# A nanobody against a cyanobacterial HigB toxin

The surface covered by this nanobody combines helices near the start of the target chain with a strand, a short loop and further helical turns near its end. It offers aromatic and aliphatic side chains among many charged ones. The target is a HigB family toxin from a type II toxin-antitoxin system of Cyanobacteriota.

Target sequence: MHLITRPRLLEDAEGFPKDIQKEVRAWCSVVKKAEWQCLDDIRSTYSRSVDKVGNFLVFNIKTCRLIVGFNYESQTLYYKYFLTHDEYDQEEWKNDPYFKKVEKE

Starting nanobody: QVQLVESGGGLVQPGGSLRLSCAASGFTSSNYLDIWVRQAPGKGPEWIAYITSRGTIYRDDSTKGRFTISRDNAKNTLYLQMTSLKPEDTALYYCARRELSGYIRNYRGPGTQVTVSS

Co-folded model of the target and the binder:
Amino acid sequence: MHLITRPRLLEDAEGFPKDIQKEVRAWCSVVKKAEWQCLDDIRSTYSRSVDKVGNFLVFNIKTCRLIVGFNYESQTLYYKYFLTHDEYDQEEWKNDPYFKKVEKE
Amino acid sequence: QVQLVESGGGLVQPGGSLRLSCAASGFTSSNYLDIWVRQAPGKGPEWIAYITSRGTIYRDDSTKGRFTISRDNAKNTLYLQMTSLKPEDTALYYCARRELSGYIRNYRGPGTQVTVSS
């Protein structure tokens, strides 16, 4: 699948601990090779470390959360947020206009 | 319009101390991370520490006994207190702020040079 954009995610990850940066790079490598068609395909790799929340996919990256939009037909993930546990629990990322609007179309 | 400006760098002897400051202005989000990073000549960026908007602190293990991150919200100023400085701490030290307001914005200051030499 294509990630829009990998450079921006990697730049954002530079502000995080080294073990988290390594996990982000590993995640990017998996996404590059993946041809996921549904959540069940993703869960074959990430098991319970991924979930769909509204119109987003949320990946557990150690103590952090990686939030992406998705389009299976175009084989594209859209990087939205890379959050600490505390930032994720504040739920301000749910104020993103795409959280609800993209749910049906 | 938004700005980060570091200060407090300079030349210091081994075993010395410095307090770095990062003055932030023009930012409007209440949801952000403040980060210290350093870059030595010929090396990639090295993460040091961050502090969340709630005040939760994370520090790199290699410096956590010597370096302390803090923030004064009234002055909108981030600090890095450095003690027991070593020649290998010589680097450009810069702050960054990561804002979350419907999208991620990253801001980085120009940095302040720290040189540890006898």
């Amino acid at each position: 699948m294509h990630l829009i954009t990998r450079p921006r995610l990697l730049e954002d990850a530079e502000g995080f601990p080294k073990d988290i940066q390594k996990e982000v790079r590993a995640w990017c490598s998996v996404v590059k090779k993946a041809e996921w068609q549904c959540l069940d395909d993703i869960r074959s790799t990430y098991s319970r470390s991924v979930d769909k929340v509204g119109n987003f996919l949320v990946f557990n990256i150690k103590t952090c959360r990686l939030i992406v939009g998705f389009n299976y037909e175009s084989q594209t993930l859209y990087y939205k947020y890379f959050l600490t546990h505390d930032e994720y629990d504040q739920e301000e990322w749910k104020n993103d206009p795409y959280f609800k609007k993209v749910e049906k179309e | 319009q938004v700005q980060l400006v570091e200060s407090g760098g300079g030349l210091v002897q081994p075993g010395g101390s410095l307090r770095l400051s990062c003055a932030a202005s023009g930012f409007t989000s209440s949801n952000y991370l403040d980060i210290w990073v350093r870059q030595a000549p010929g090396k990639g960026p090295e993460w040091i520490a961050y502090i969340t908007s709630r005040g939760t602190i994370y520090r790199d293990d290699s410096t956590k006994g010597r370096f302390t991150i803090s923030r004064d919200n009234a002055k909108n100023t981030l600090y890095l207190q450095m003690t027991s400085l070593k020649p290998e701490d010589t680097a450009l030290y810069y702050c960054a702020r990561r804002e979350l307001s419907g999208y991620i914005r990253n801001y980085r200051g120009p940095g302040t040079q720290v040189t540890v030499s006898s």

Every structure and outcome here comes from computational prediction, not from measurement. Residues are numbered sequentially along each chain, without an antibody numbering scheme. Each trial alters the best design so far, called the baseline, and is compared with it.

Trial 1. S53Q/R98K lengthens a polar side chain in the binder's CDR2 loop and exchanges one positive residue for another in CDR3. The starting design cannot be placed reliably on the target, so neither old residue has known contacts. The pair is predicted to be damaging and is dropped. The variant's placement is also uncertain, leaving no structural explanation.

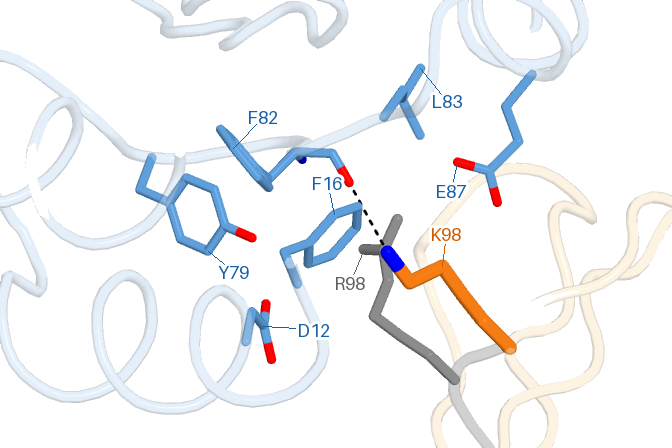
R98K near target F16, F82 and E87, with the old side chain gray, the new one orange and target residues blue. Dashes in these pictures mark polar contacts in a single prediction; the discussion ignores those that don't recur across predictions.

Trial 2. R54G removes a long, positive CDR2 side chain that has no assigned partner. The change is predicted to be tolerated, but brings no gain and is not kept. With the complex still undefined, this says little about what the arginine could do in a settled interface.

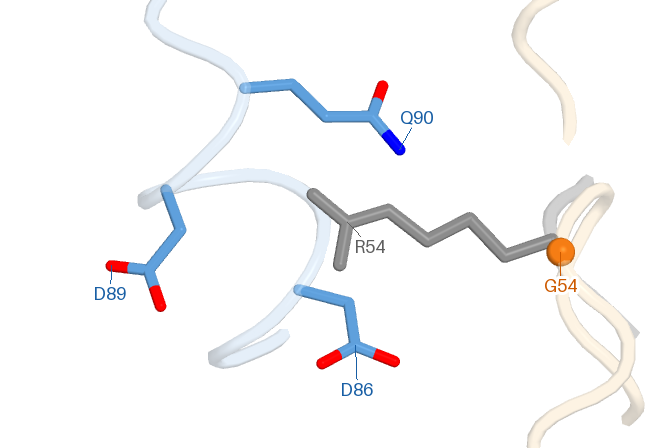
R54G with target D86, D89 and Q90.

Trial 3. Y50R/T56H trades an aromatic ring for a positive charge and a small hydroxyl side chain for an imidazole, both at CDR2 positions with unknown contacts. The predicted effect is damaging, and the starting design stays. No dependable binding mode emerges to show which change is responsible.

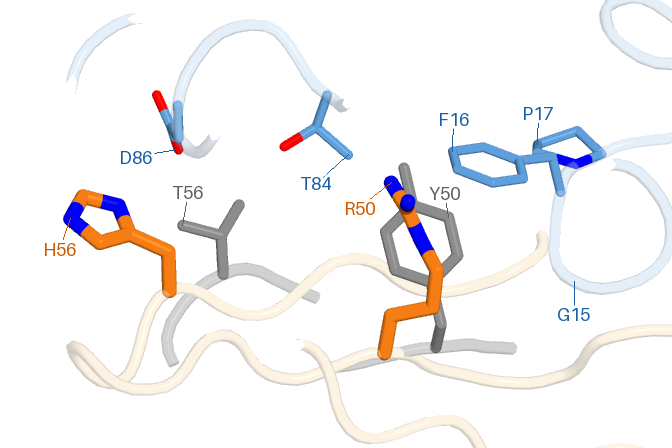
Y50R/T56H with target G15, F16, P17, T84 and D86.

Trial 4. S53Q is made alone, at a CDR2 serine whose partners are still undefined. It is predicted to be tolerated, without settling the binder or replacing the baseline. The loss in trial 1 therefore seems to involve R98K, by itself or in combination.

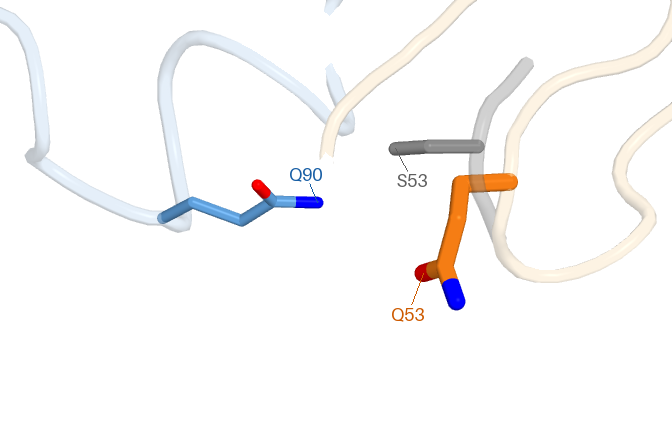
S53Q with target Q90.

Trial 5. R98W/R105E replaces two CDR3 arginines, neither with established contacts, by a bulky aromatic and an acid. Together they are predicted to be damaging and are discarded. Losing positive charge may be unfavorable against a surface rich in carboxylates, but no reliable complex supports that inference.

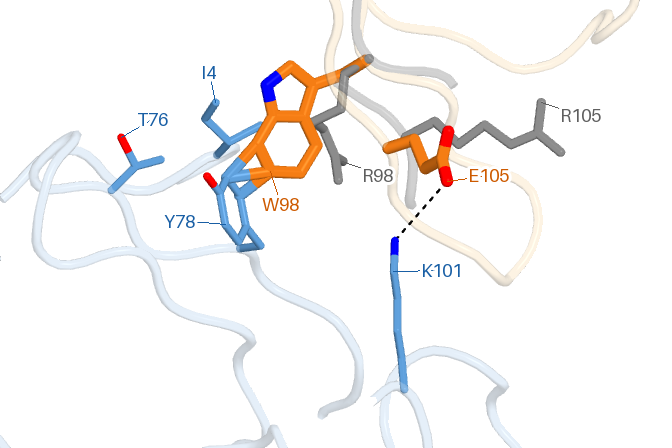
R98W/R105E, with the old binder laid onto the new pose near target I4, T76, Y78 and K101.

Trial 6. Y58K puts a flexible, positive side chain in place of a tyrosine at the end of CDR2, again with no known partner. The change is predicted to be advantageous and enters the baseline. The binder can now be placed on the target, yet its K58 makes no persistent contact there. The benefit may come indirectly, through charge or loop conformation.

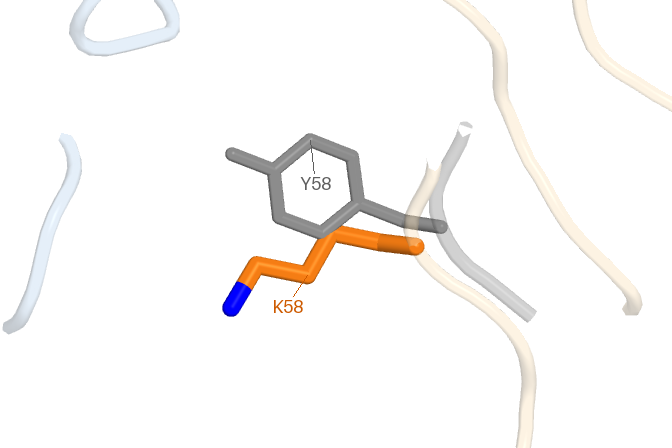
Y58K, with no target residue near enough to be drawn.

Trial 7. I35L/L100I shifts the branch points of two hydrophobic side chains. Binder I35 in CDR1 rests against target G15, and binder L100 in CDR3 lies on target Y81 and L83. The exchange is predicted to be damaging and is not kept. The new L35 still meets G15, and I100 adds target E87 and E92 to its partners, but binder L33 loses contact with target F16. Altered branching may disturb neighboring packing, although neither change can be singled out.

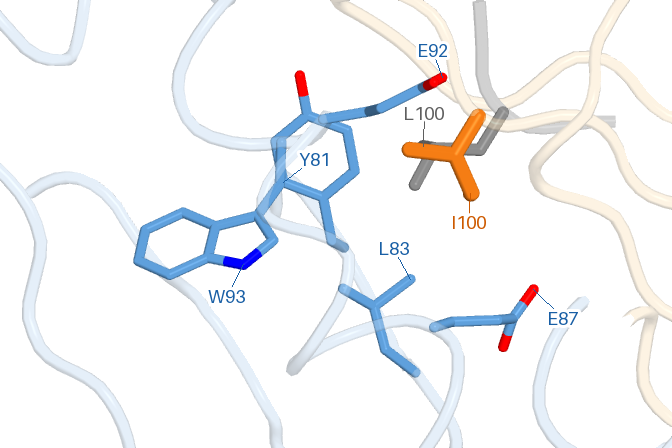
L100I among target Y81, L83, E87, E92 and W93.

Trial 8. R98K is made alone. This CDR3 arginine lies against target F16, donates a hydrogen bond to the backbone of target F82 and forms a salt bridge with target E87. Lysine is predicted to be tolerated, and the baseline is unchanged. It preserves the polar interactions and gives up the F16 packing, while binder framework residue P45 gains contact with target E14. A positive hydrogen-bond donor on a long stalk appears sufficient here.

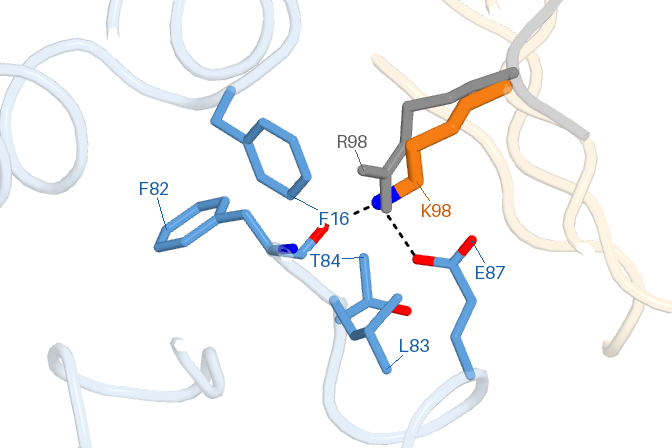
R98K with target F16, F82, L83, T84 and E87.

Trial 9. Y32P/R98K combines the same lysine, at the position facing target F16, F82 and E87, with a proline in CDR1, where binder Y32 only grazes E87. This pair is predicted to be advantageous, and both changes are carried forward. K98 keeps the hydrogen bond and salt bridge, while P32 has no lasting target contact. Binder L33 gains packing against E87, and binder R54 loses its packing against target Q90. Since R98K alone is neutral, the proline seems to make the difference, at least alongside lysine, perhaps by restricting the shape of CDR1.

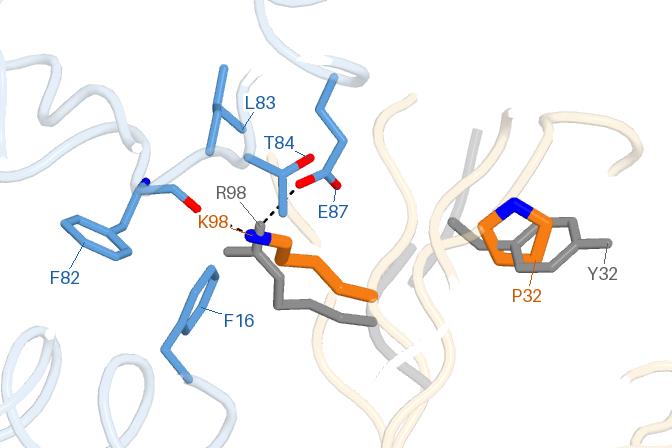
Y32P/R98K with target F16, F82, L83, T84 and E87.

Trial 10. T52N/S53Q introduces neighboring amides into CDR2. Binder T52 fits against target T84 and D86 and hydrogen-bonds to D86, while binder S53 hydrogen-bonds to target Q90. The result is predicted to be strongly damaging, so the baseline stands. N52 retains the bond to D86 but not the packing, Q53 merely brushes Q90, and binder T56 loses its own bond to D86. Small hydroxyl side chains probably allow a close fit that the larger amides disrupt.

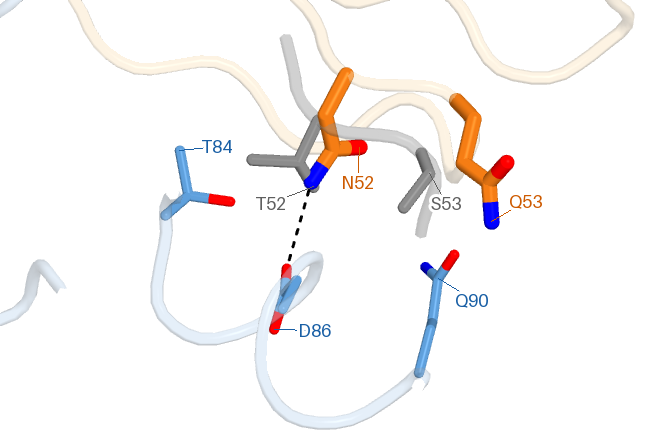
T52N/S53Q with target T84, D86 and Q90.

Trial 11. T52Y/Y103L places a large ring where binder T52 meets target T84 and D86, and a leucine where Y103 of CDR3 lightly touches target Y81. The pair is predicted to be severely damaging and is rejected. The binder no longer has a dependable position on the target. Crowding at position 52 is a plausible cause, though the CDR3 change may contribute.

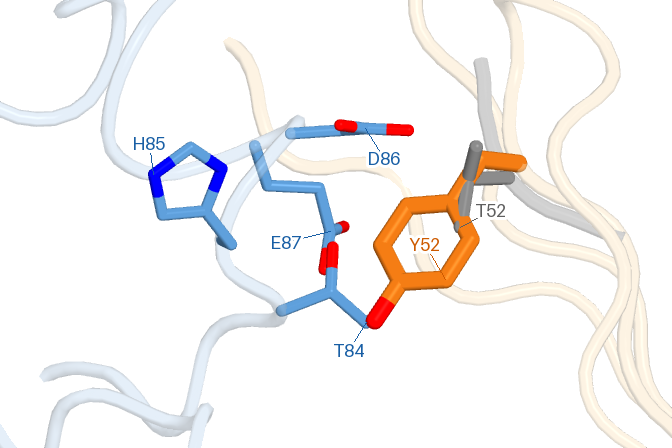
T52Y, with the variant laid onto the earlier design's pose beside target T84, H85, D86 and E87.

Trial 12. S53E/Y103V replaces the binder serine bonded to target Q90 with an acid, and the tyrosine skimming target Y81 with a smaller, branched residue. The predicted effect is damaging, and neither change is kept. E53 still bonds to Q90, V103 has no stable contact, and binder L100 gains packing against target E87. The contacts do not clearly explain the loss. One possibility is repulsion between the new carboxylate and target D86 and E87.

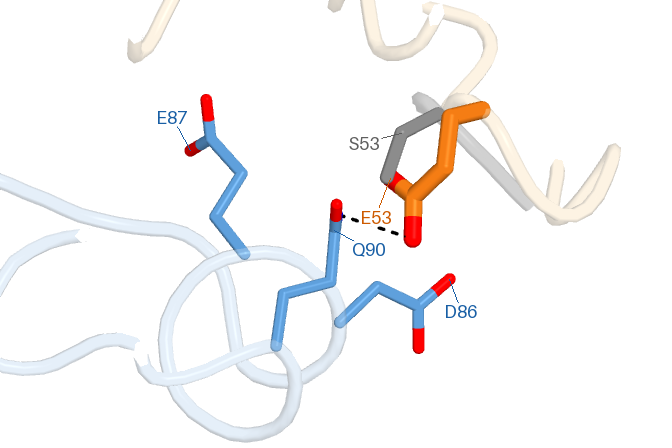
S53E with target D86, E87 and Q90.

Trial 13. S53Q is tried alone again, now that the serine has a defined hydrogen bond to target Q90. In this setting it is predicted to be damaging, and serine stays. Glutamine makes only glancing contact with Q90, probably because it is too long to reproduce the bond. Its neutrality in trial 4 may reflect the lack of a settled interface to disturb. The loss is smaller than in trial 10, suggesting that T52N adds harm there.

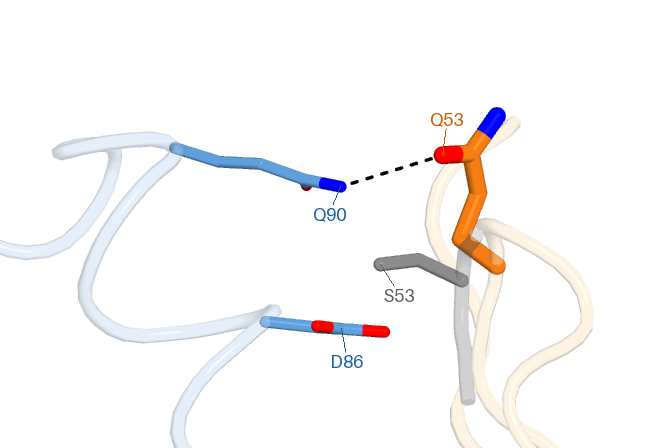
S53Q with target D86 and Q90.

Trial 14. R54G/K98R removes the CDR2 side chain that lies against target D86 and forms salt bridges with D86 and D89. It also restores arginine where binder K98 engages target F82 and E87. The combination is predicted to be damaging and is set aside. G54 makes no sustained contact, whereas R98 keeps the polar interactions and regains target F16. Given the near equivalence of arginine and lysine in trial 8, glycine is the likelier cause, through lost contacts or a looser loop, but it is not isolated here.

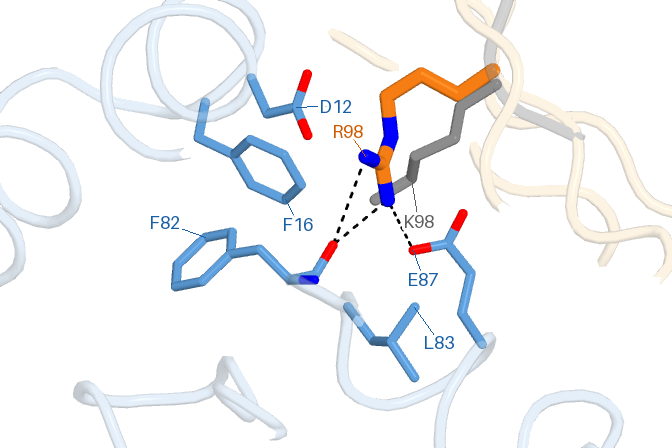
K98R with target D12, F16, F82, L83 and E87.

Trial 15. D34M/N106K removes an acid from CDR1 and adds a base to CDR3. Binder D34 has no regular target partner, and binder N106 hydrogen-bonds to target D12. The changes are predicted to be advantageous, and both join the baseline. Neither new side chain contacts the target consistently, but the interface shifts. Binder E46, K98 and Y103 gain packing against target K18, F16 and R8, respectively. Binder L33 leaves target F16 and E87, and the backbone of binder G102 loses its bond to target Y81. This rearrangement, or a more positive binder facing an acidic surface, may explain the shared gain.

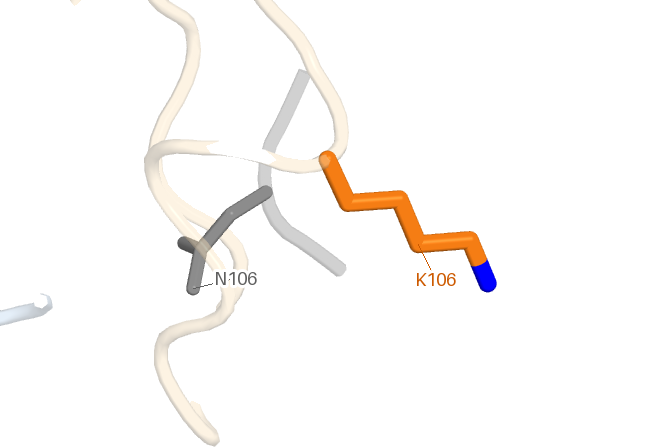
N106K, with the old binder laid onto the new pose and no target residue close enough to be drawn.

Trial 16. Y103G removes a CDR3 side chain that packs against target R8 and hydrogen-bonds to it, at a position whose backbone bonds to target D12. The change is predicted to be tolerated, with no gain to carry forward. G103 keeps its backbone bond, although the R8 contacts disappear along with the backbone bond from binder I104 to D12. The ring apparently contributes little overall, despite its visible contacts.

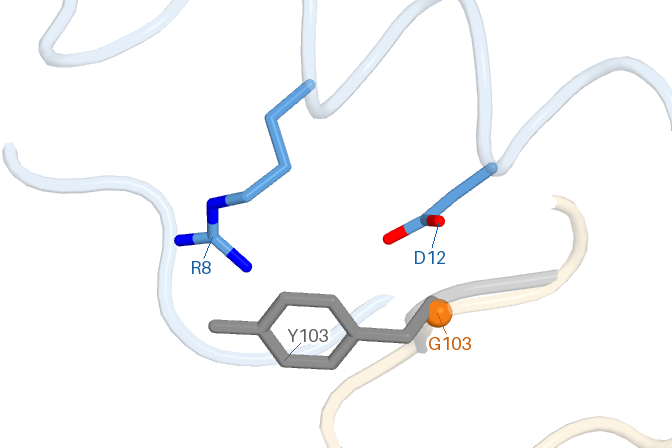
Y103G with target R8 and D12.

Trial 17. R54L/R105K alters two binder arginines. In this baseline R54 only packs against target D86, while R105 lies along target E11 and forms salt bridges with E11 and E14. The pair is predicted to be tolerated, and the baseline is retained. L54 and K105 each preserve the packing, but the salt bridges are lost. Those bridges may be worth little, as is common near solvent, and side-chain bulk may now suffice at position 54. Opposing effects of the two changes cannot be excluded.

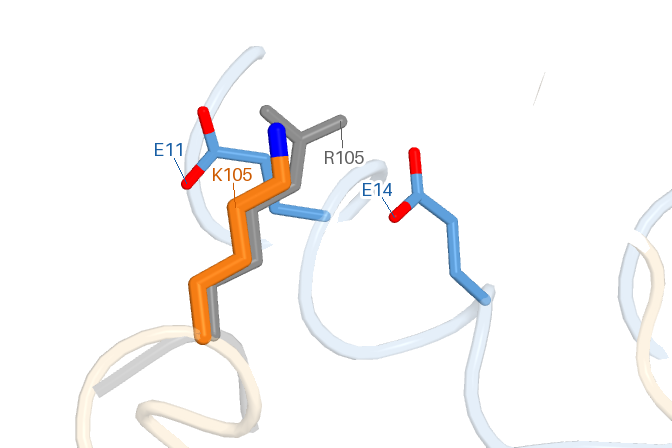
R105K with target E11 and E14.

The best design is the baseline from trial 15, carrying Y32P/D34M/Y58K/R98K/N106K. It is predicted to be far better than the start, with moderate confidence in the modelled interface.

Final nanobody: QVQLVESGGGLVQPGGSLRLSCAASGFTSSNPLMIWVRQAPGKGPEWIAYITSRGTIKRDDSTKGRFTISRDNAKNTLYLQMTSLKPEDTALYYCARKELSGYIRKYRGPGTQVTVSS

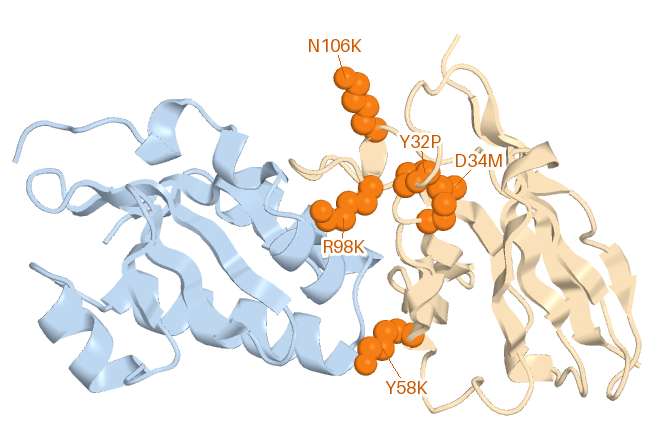
The whole final complex, with the target pale blue, the binder pale orange and the side chains that differ from the start as orange spheres.

The predictions favor a binder that covers the target's nonpolar patches and meets the surrounding acids with well-placed donors. Binder I35, W47 and Y50 cover the stretch from target G15 to P17, and binder L100 lies on target Y81 and L83. Binder position 98 suits lysine or arginine, reaching the backbone of target F82 and the carboxylate of E87. In CDR2, small hydroxyl residues are favored at 52 and 53, facing target D86 and Q90, with support from binder T56. Framework E46 and D60 pair with target K18, though these, like W47, are untested.

There appears to be more freedom at binder position 103, which accepts glycine, and at 54 and 105, which accept leucine and lysine together. The favored designs also carry P32, M34, K58 and K106, none in steady contact with the target, which suggests that loop shape and overall charge matter too. The predictions argue against larger side chains at 52 and 53. Less certainly, because the evidence comes from paired changes, they also disfavor an acid at 53, glycine at 54 and altered branching at 35 and 100.